# Side-chain swaps in a minibinder against a LytTR family regulator

A leucine on an accessible β-strand marked this site, offering a binder both backbone hydrogen bonds and a hydrophobic side chain. The target was a LytTR family transcriptional regulator, possibly a single domain of it, from a Saprospiraceae bacterium. All structures and binding outcomes were predicted; none was measured.

Target: MKLLKQYDPGSYLQKETETLILRHEPSLHAVIEATGRIILPIPGGYQCCLPEEILYLKADSNYTEINYTDGSKKLLSKTLKVLEDILPSHQFFRIHKSYLVNAAHITDIILSTHESAVKLTGGHTIPVSRDKKGVLQFK

Starting binder: SNYLIISADNSDDDTIKAIYDFFRNNNGDGDDDDDGDDDGDDDDDDDDDDGSYLEAIAQLVLRILSFIAEWRARRAARAA

The two are predicted to dock like this:
């Protein structure tokens, strides 16, 4: 059973055939989520992956860069906000207007009066924003 | 500048207390001997207030540590 082709996160309406297939089998979506997998919109379809594979996401103009733990990257023409709404909010944290980090890969948290940051596996350091609008408000 | 480094491996009560103490000691006003807040001028988004920033960071850190603790418990249960 394949859900890797087309899935519109937050809606069962499909622009292509795979979303309609998914709507006809609503229990399949629940089964995939029960395995701990997530479904990401990618160019030409969707990708089903484990949350552990994603290290962090970075906003880049009109694109979002998904950074994977293996060092590979994928560029999506979706805003960081859209991807934040798709990803598990208890695991992926919007710590900066430009960054969404996977807490499973945080190795250290650096608290500072002005420039707090988190360190991720692989040596990445991601700043925490001072901007409270929508970044540090937990909604 | 003053800072605290928290390892993600360490979410015990001593670590949580250290986070709370860091924010209490470094939150400019409003956690000890001040009336704290703006004078009720909560009109707009913010007042460029370091105390509000530190409180927001504390909430974020606690949620992150809670996730990490649950994540480890889940993996330990699967390995058993």
């Amino acid at each position: 059973m394949k859900l890797l082709k087309q899935y519109d996160p937050g809606s069962y309406l499909q622009k292509e055939t795979e979303t309609l297939i998914l709507r006809h089998e609503p229990s399949l979506h629940a089964v995939i989520e029960a395995t701990g997998r997530i479904i990401l919109p990618i160019p030409g379809g969707y990708q089903c992956c484990l949350p552990e594979e994603i290290l962090y996401l970075k906003a880049d103009s009109n694109y979002t860069e998904i950074n994977y733990t293996d060092g590979s990257k994928k560029l999506l023409s979706k805003t960081l906000k859209v991807l934040e709404d798709i990803l598990p909010s208890h695991q992926f944290f919007r710590i900066h207007k430009s960054y969404l980090v996977n807490a499973a890969h945080i190795t250290d948290i650096i608290l500072s009066t002005h420039e707090s940051a988190v360190k991720l596996t692989g040596g990445h350091t991601i700043p925490v924003s001072r901007d409270k609008k929508g970044v540090l408000q937990f909604k | 500048s003053n800072y605290l480094i928290i390892s993600a491996d360490n979410s015990d009560d001593d670590t949580i207390k250290a986070i709370y103490d860091f924010f209490r000691n470094n939150n400019g006003d409003g956690d000890d001997d001040d009336d704290g807040d703006d004078d009720g001028d909560d009109d707009d988004d913010d007042d460029d207030d370091d105390g509000s920033y530190l409180e927001a960071i504390a909430q974020l850190v606690l949620r992150i540590l809670s996730f990490i603790a649950e994540w480890r418990a889940r993996r330990a249960a699967r390995a058993a």

The 80-residue binder paired its strand with target T107 to L111 and laid its second helix across target F93, I109, L136 and F138. Each step was compared with the reference, the best design up to then.

## Step 1: Y to Q at position 53, A to W at 56

Binder Y53 touched target T113, H114, R130 and L136 and hydrogen-bonded to S116; binder A56 touched L136. Computed binding held level. Q53 only grazed the target, while W56 spread over target V128, S129, R130 and L136, so one ring may have compensated for the other.

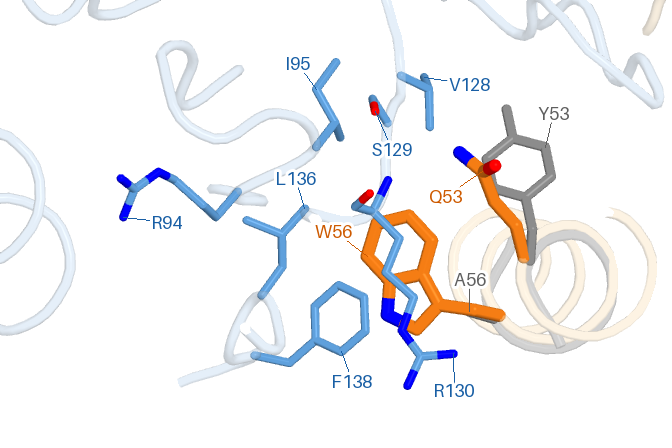
Y to Q at 53 and A to W at 56 near target V128, R130 and L136, with old side chains gray, new ones orange and target residues blue. Each close-up shows one of several predicted models, with close polar atoms joined by dashes; the text counts only contacts that most of the models share.

## Step 2: I to M at position 6, D to E at 46, F to Q at 67

Binder I6 paired with the backbone of target I109, D46 lay in a loop without lasting contact, and F67 rested against target H90, Q91, A103 and A104. Computed binding fell sharply, and the binder could not be placed reliably. Losing the aromatic ring was a plausible but unisolated cause.

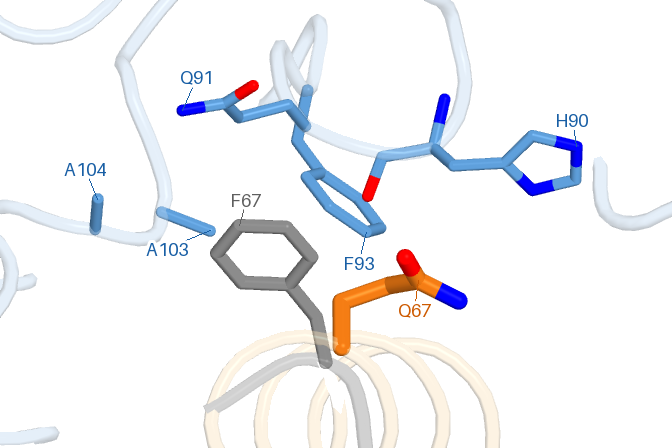
F to Q at 67 beside target H90, Q91, F93, A103 and A104.

## Step 3: N to D at position 2, G to A at 30, D to Q at 45

Of these binder loop residues, only N2 reached the target, brushing L111 to T113. Computed binding was essentially unchanged, as were their contacts.

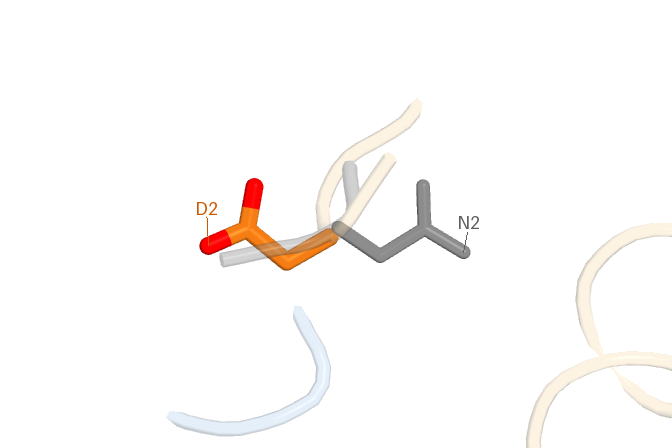
N to D at 2, with no target residue near enough to draw.

## Step 4: W to Y at position 71

Binder W71, late in the second helix, lay against target A104. The swap left computed binding steady. Y71 kept the contact, suggesting that the smaller ring sufficed.

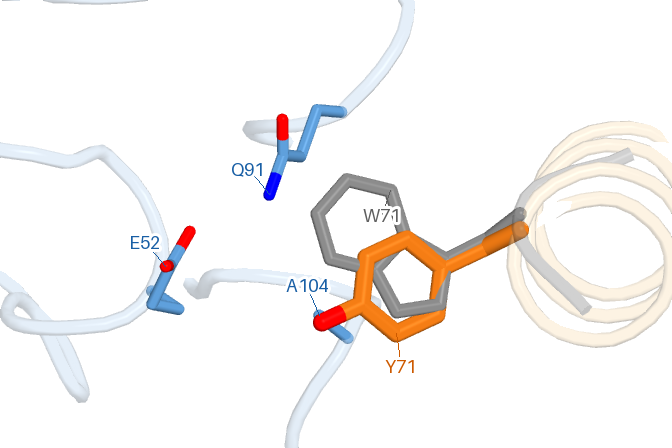
W to Y at 71 near target E52, Q91 and A104.

## Step 5: D to E at position 46, A to V at 56, I to L at 64, L to I at 65

Binder D46 had no stable partner. A56 met target L136, I64 met F93, I106 and I109, and L65 grazed I109. Computed binding went down, with no dependable placement. Reshaped helix side chains may have fitted poorly, although the swap at 46, shared with step 2, could not be excluded.

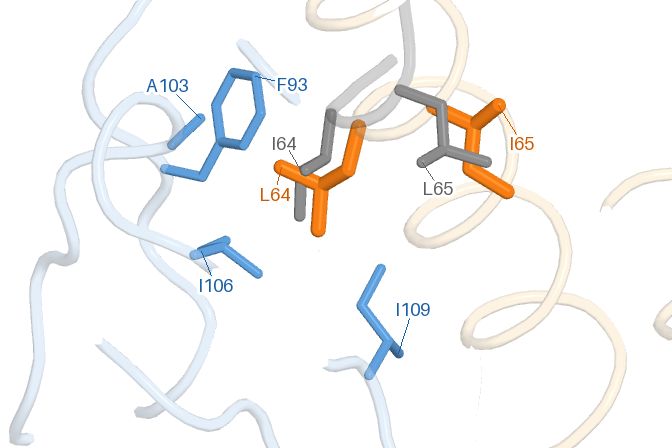
I to L at 64 and L to I at 65 near target F93, I106 and I109.

## Step 6: I to V at position 6

Binder I6 hydrogen-bonded to target I109, backbone to backbone. Computed binding hardly moved. Valine, which also suits strands, preserved that bond.

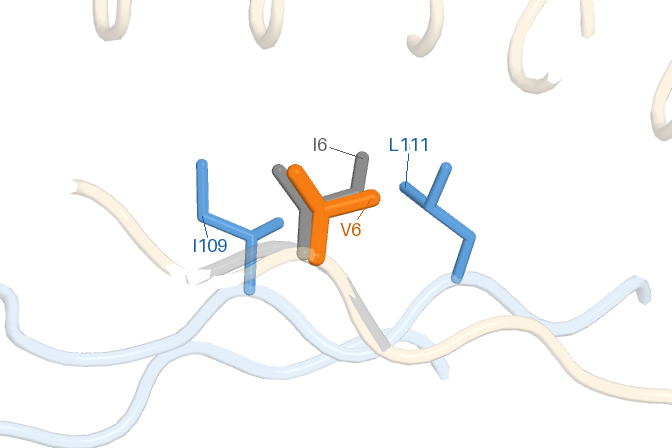
I to V at 6 beside target I109 and L111.

## Step 7: I to L at position 57

In the second helix, binder I57 touched target L111, V128 and L136. Computed binding went up, and this design became the reference. L57 kept L111 and exchanged the others for S116, while binder I6 settled against target I109. Leucine branches farther from the backbone and favors helices, which may have improved the fit.

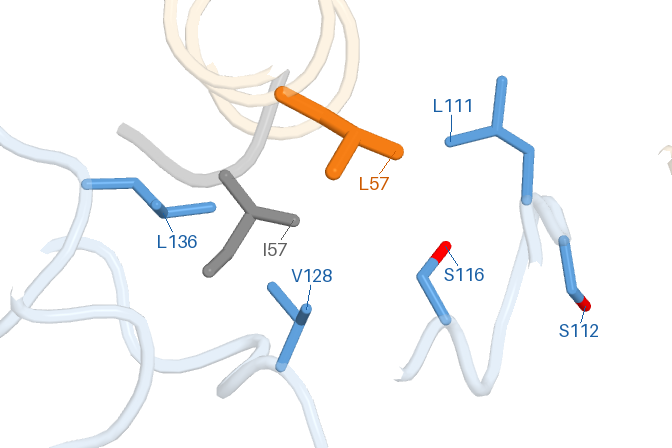
I to L at 57 among target L111, S116, V128 and L136.

## Step 8: F to S at position 22, R to Y at 74

Binder F22, in the first helix, covered target L111 and S112; R74 made no lasting contact. Computed binding dropped. Neither new residue engaged the target, and binder N26 lost target T113. Serine was probably too small and polar to cover the leucine.

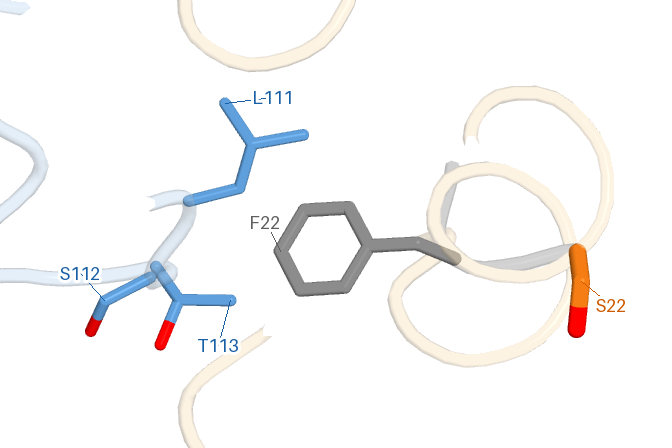
F to S at 22 near target L111, S112 and T113.

## Step 9: F to W at position 22, A to G at 56, Q to V at 59

Binder F22 touched target L111 and S112, A56 touched L136, and Q59 touched F138. The swaps raised computed binding and were carried forward. W22 extended to target T113, V59 kept F138, G56 made only slight contact, and binder L60 gained target V128. Broader hydrophobic coverage may have helped, but no swap was tested alone.

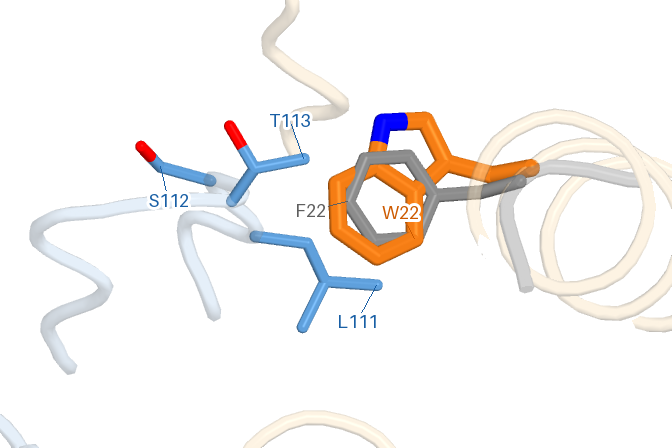
F to W at 22 near target L111, S112 and T113.

## Step 10: L to I at position 4, A to Q at 8, R to K at 63, I to L at 68

Binder L4 and A8 paired with target L111 and T107, respectively. R63 lay against target F93 and F138, and I68 skimmed A103. Computed binding declined. These contacts all survived, and binder S7 even gained a hydrogen bond to target D108, so the contacts did not explain the decline.

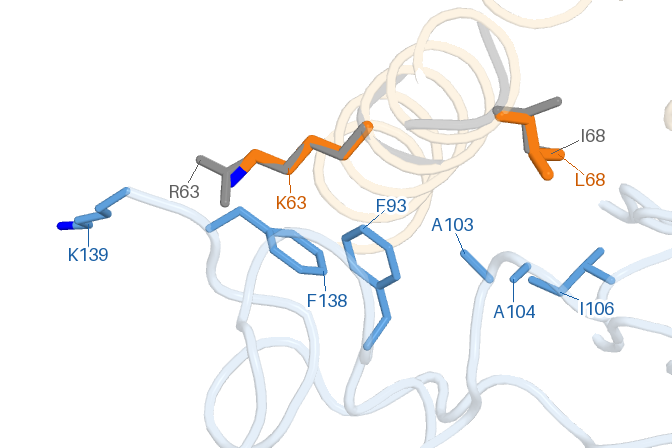
R to K at 63 and I to L at 68 near target F93, A103 and F138.

## Step 11: N to D at position 2, Y to T at 3, V to A at 61, I to V at 68

Binder Y3 rested on target S112. Only light contact linked binder N2 to target L111 through T113, V61 to I109 and L111, and I68 to A103. Up went computed binding, giving a new reference. D2 formed a backbone hydrogen bond with target T113, while T3 and V68 touched only lightly. A61 sat against target I109 and L111, and binder I19 and L65 joined that patch. Smaller side chains may have allowed closer seating; D2 had brought no gain in step 3.

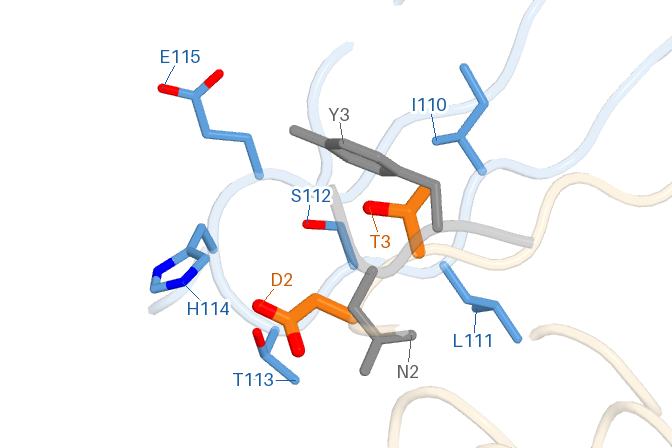
N to D at 2 and Y to T at 3 along target I110 to E115.

## Step 12: L to V at position 4, I to F at 5, R to G at 63, V to E at 68

Binder L4 and I5 met target L111 and I110, R63 met F93, and V68 grazed A103. A steep fall in computed binding followed, with no trustworthy complex. Altered strand packing, a helix-weakening glycine or the new charge could each have contributed.

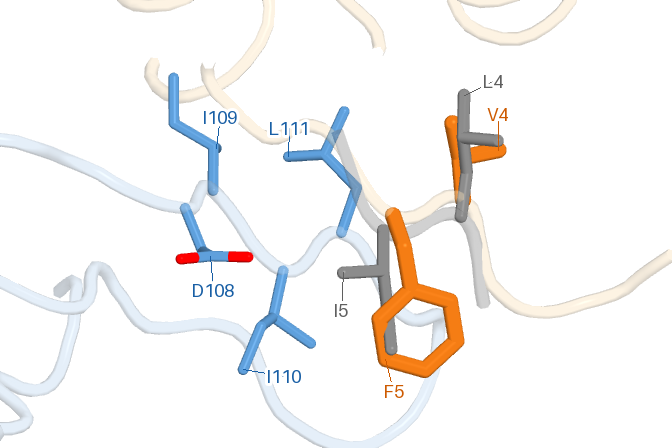
L to V at 4 and I to F at 5 along target D108 to L111.

## Step 13: D to A at position 34, D to M at 50

Binder D34 had no persistent partner, whereas D50, early in the second helix, formed a salt bridge with target K132. Computed binding rose, and both swaps entered the reference. Neither new residue held the target. Instead, binder D49 took over the bridge, E55 reached target K139, and Y53 traded target L136 for V135. The benefit was probably indirect, perhaps from less crowded negative charge.

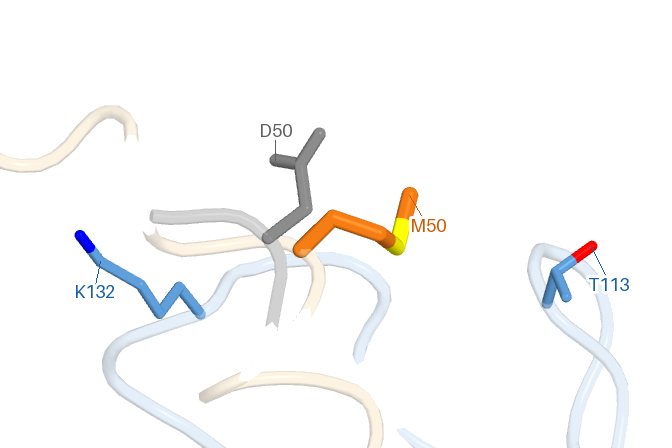
D to M at 50 near target T113 and K132.

## Step 14: D to E at position 14, S to G at 66

Neither binder helix residue had a regular target contact. Computed binding stayed flat, and their replacements also remained outside the interface.

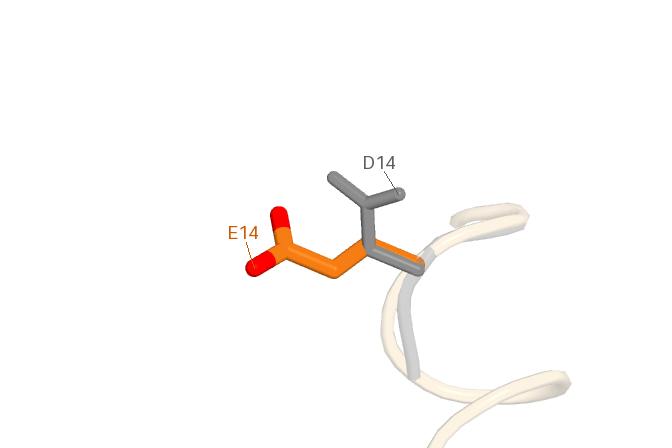
D to E at 14, with no target residue within drawing range.

## Step 15: I to V at position 6, D to E at 41, S to E at 52

Binder I6 paired with target I109 and touched L111, D41 was unengaged, and S52 brushed target L136 and K139. No clear change in computed binding resulted. V6 lost L111 but kept the backbone bond, apparently the more important contact; neither glutamate added any.

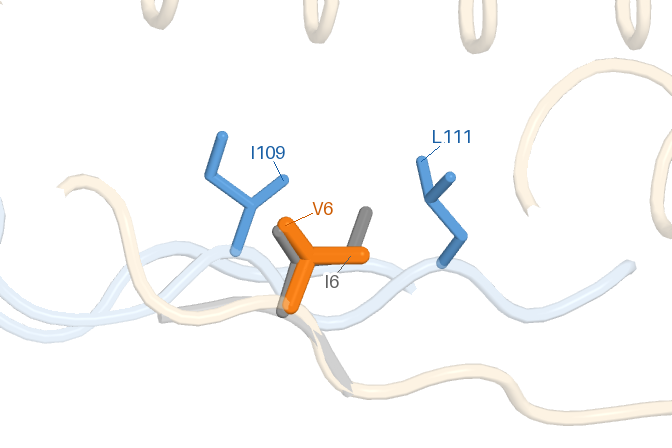
I to V at 6 next to target I109 and L111.

## Step 16: I to V at position 6, S to R at 7, S to E at 52

Binder I6 and S52 began as in step 15, and S7 skimmed target T107 and D108. Computed binding remained about even. V6 again lost L111, and R7 stayed peripheral. Binder E52 formed a salt bridge with target K132, perhaps too exposed to water to add much.

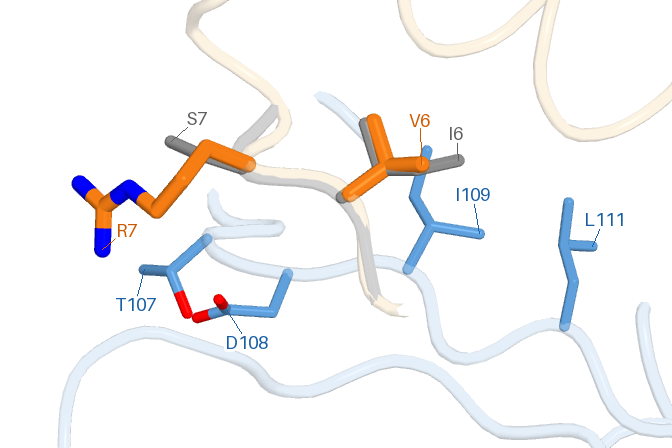
I to V at 6 and S to R at 7 near target T107, D108, I109 and L111.

## The resulting design

The best design came from step 13 and combined the swaps of steps 7, 9, 11 and 13. Its computed binding was far above the start, and its interface was predicted with confidence.

Final binder: SDTLIISADNSDDDTIKAIYDWFRNNNGDGDDDADGDDDGDDDDDDDDDMGSYLEGLAVLALRILSFVAEWRARRAARAA

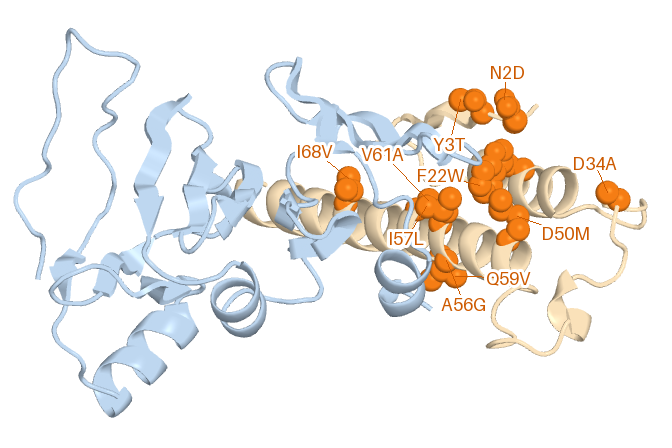
The final complex, with the target pale blue, the binder pale orange and side chains changed from the start as orange spheres.

## What the target wanted

The predictions favored a strand whose positions 2, 4, 6 and 8 made backbone bonds to target T113, L111, I109 and T107. Around target L111 they favored hydrophobic cover, with leucine at binder 57 the only isolated gain; an aromatic at 22 and alanine at 61 appeared in improved combinations. Binder V59, L60, I64 and L65 supplied nonpolar packing for target F93, I95, I109 and F138, with F67 against target A103 and A104 and tryptophan or tyrosine at 71. Acidic binder residues 49 and 55 met target K132 and K139, although an added salt bridge brought no clear benefit.

The predictions argued against small polar residues at binder 22, loss of the ring at 67, glycine at 63, and reshaping positions 4, 5 or 64. Each warning came from grouped swaps and remained tentative.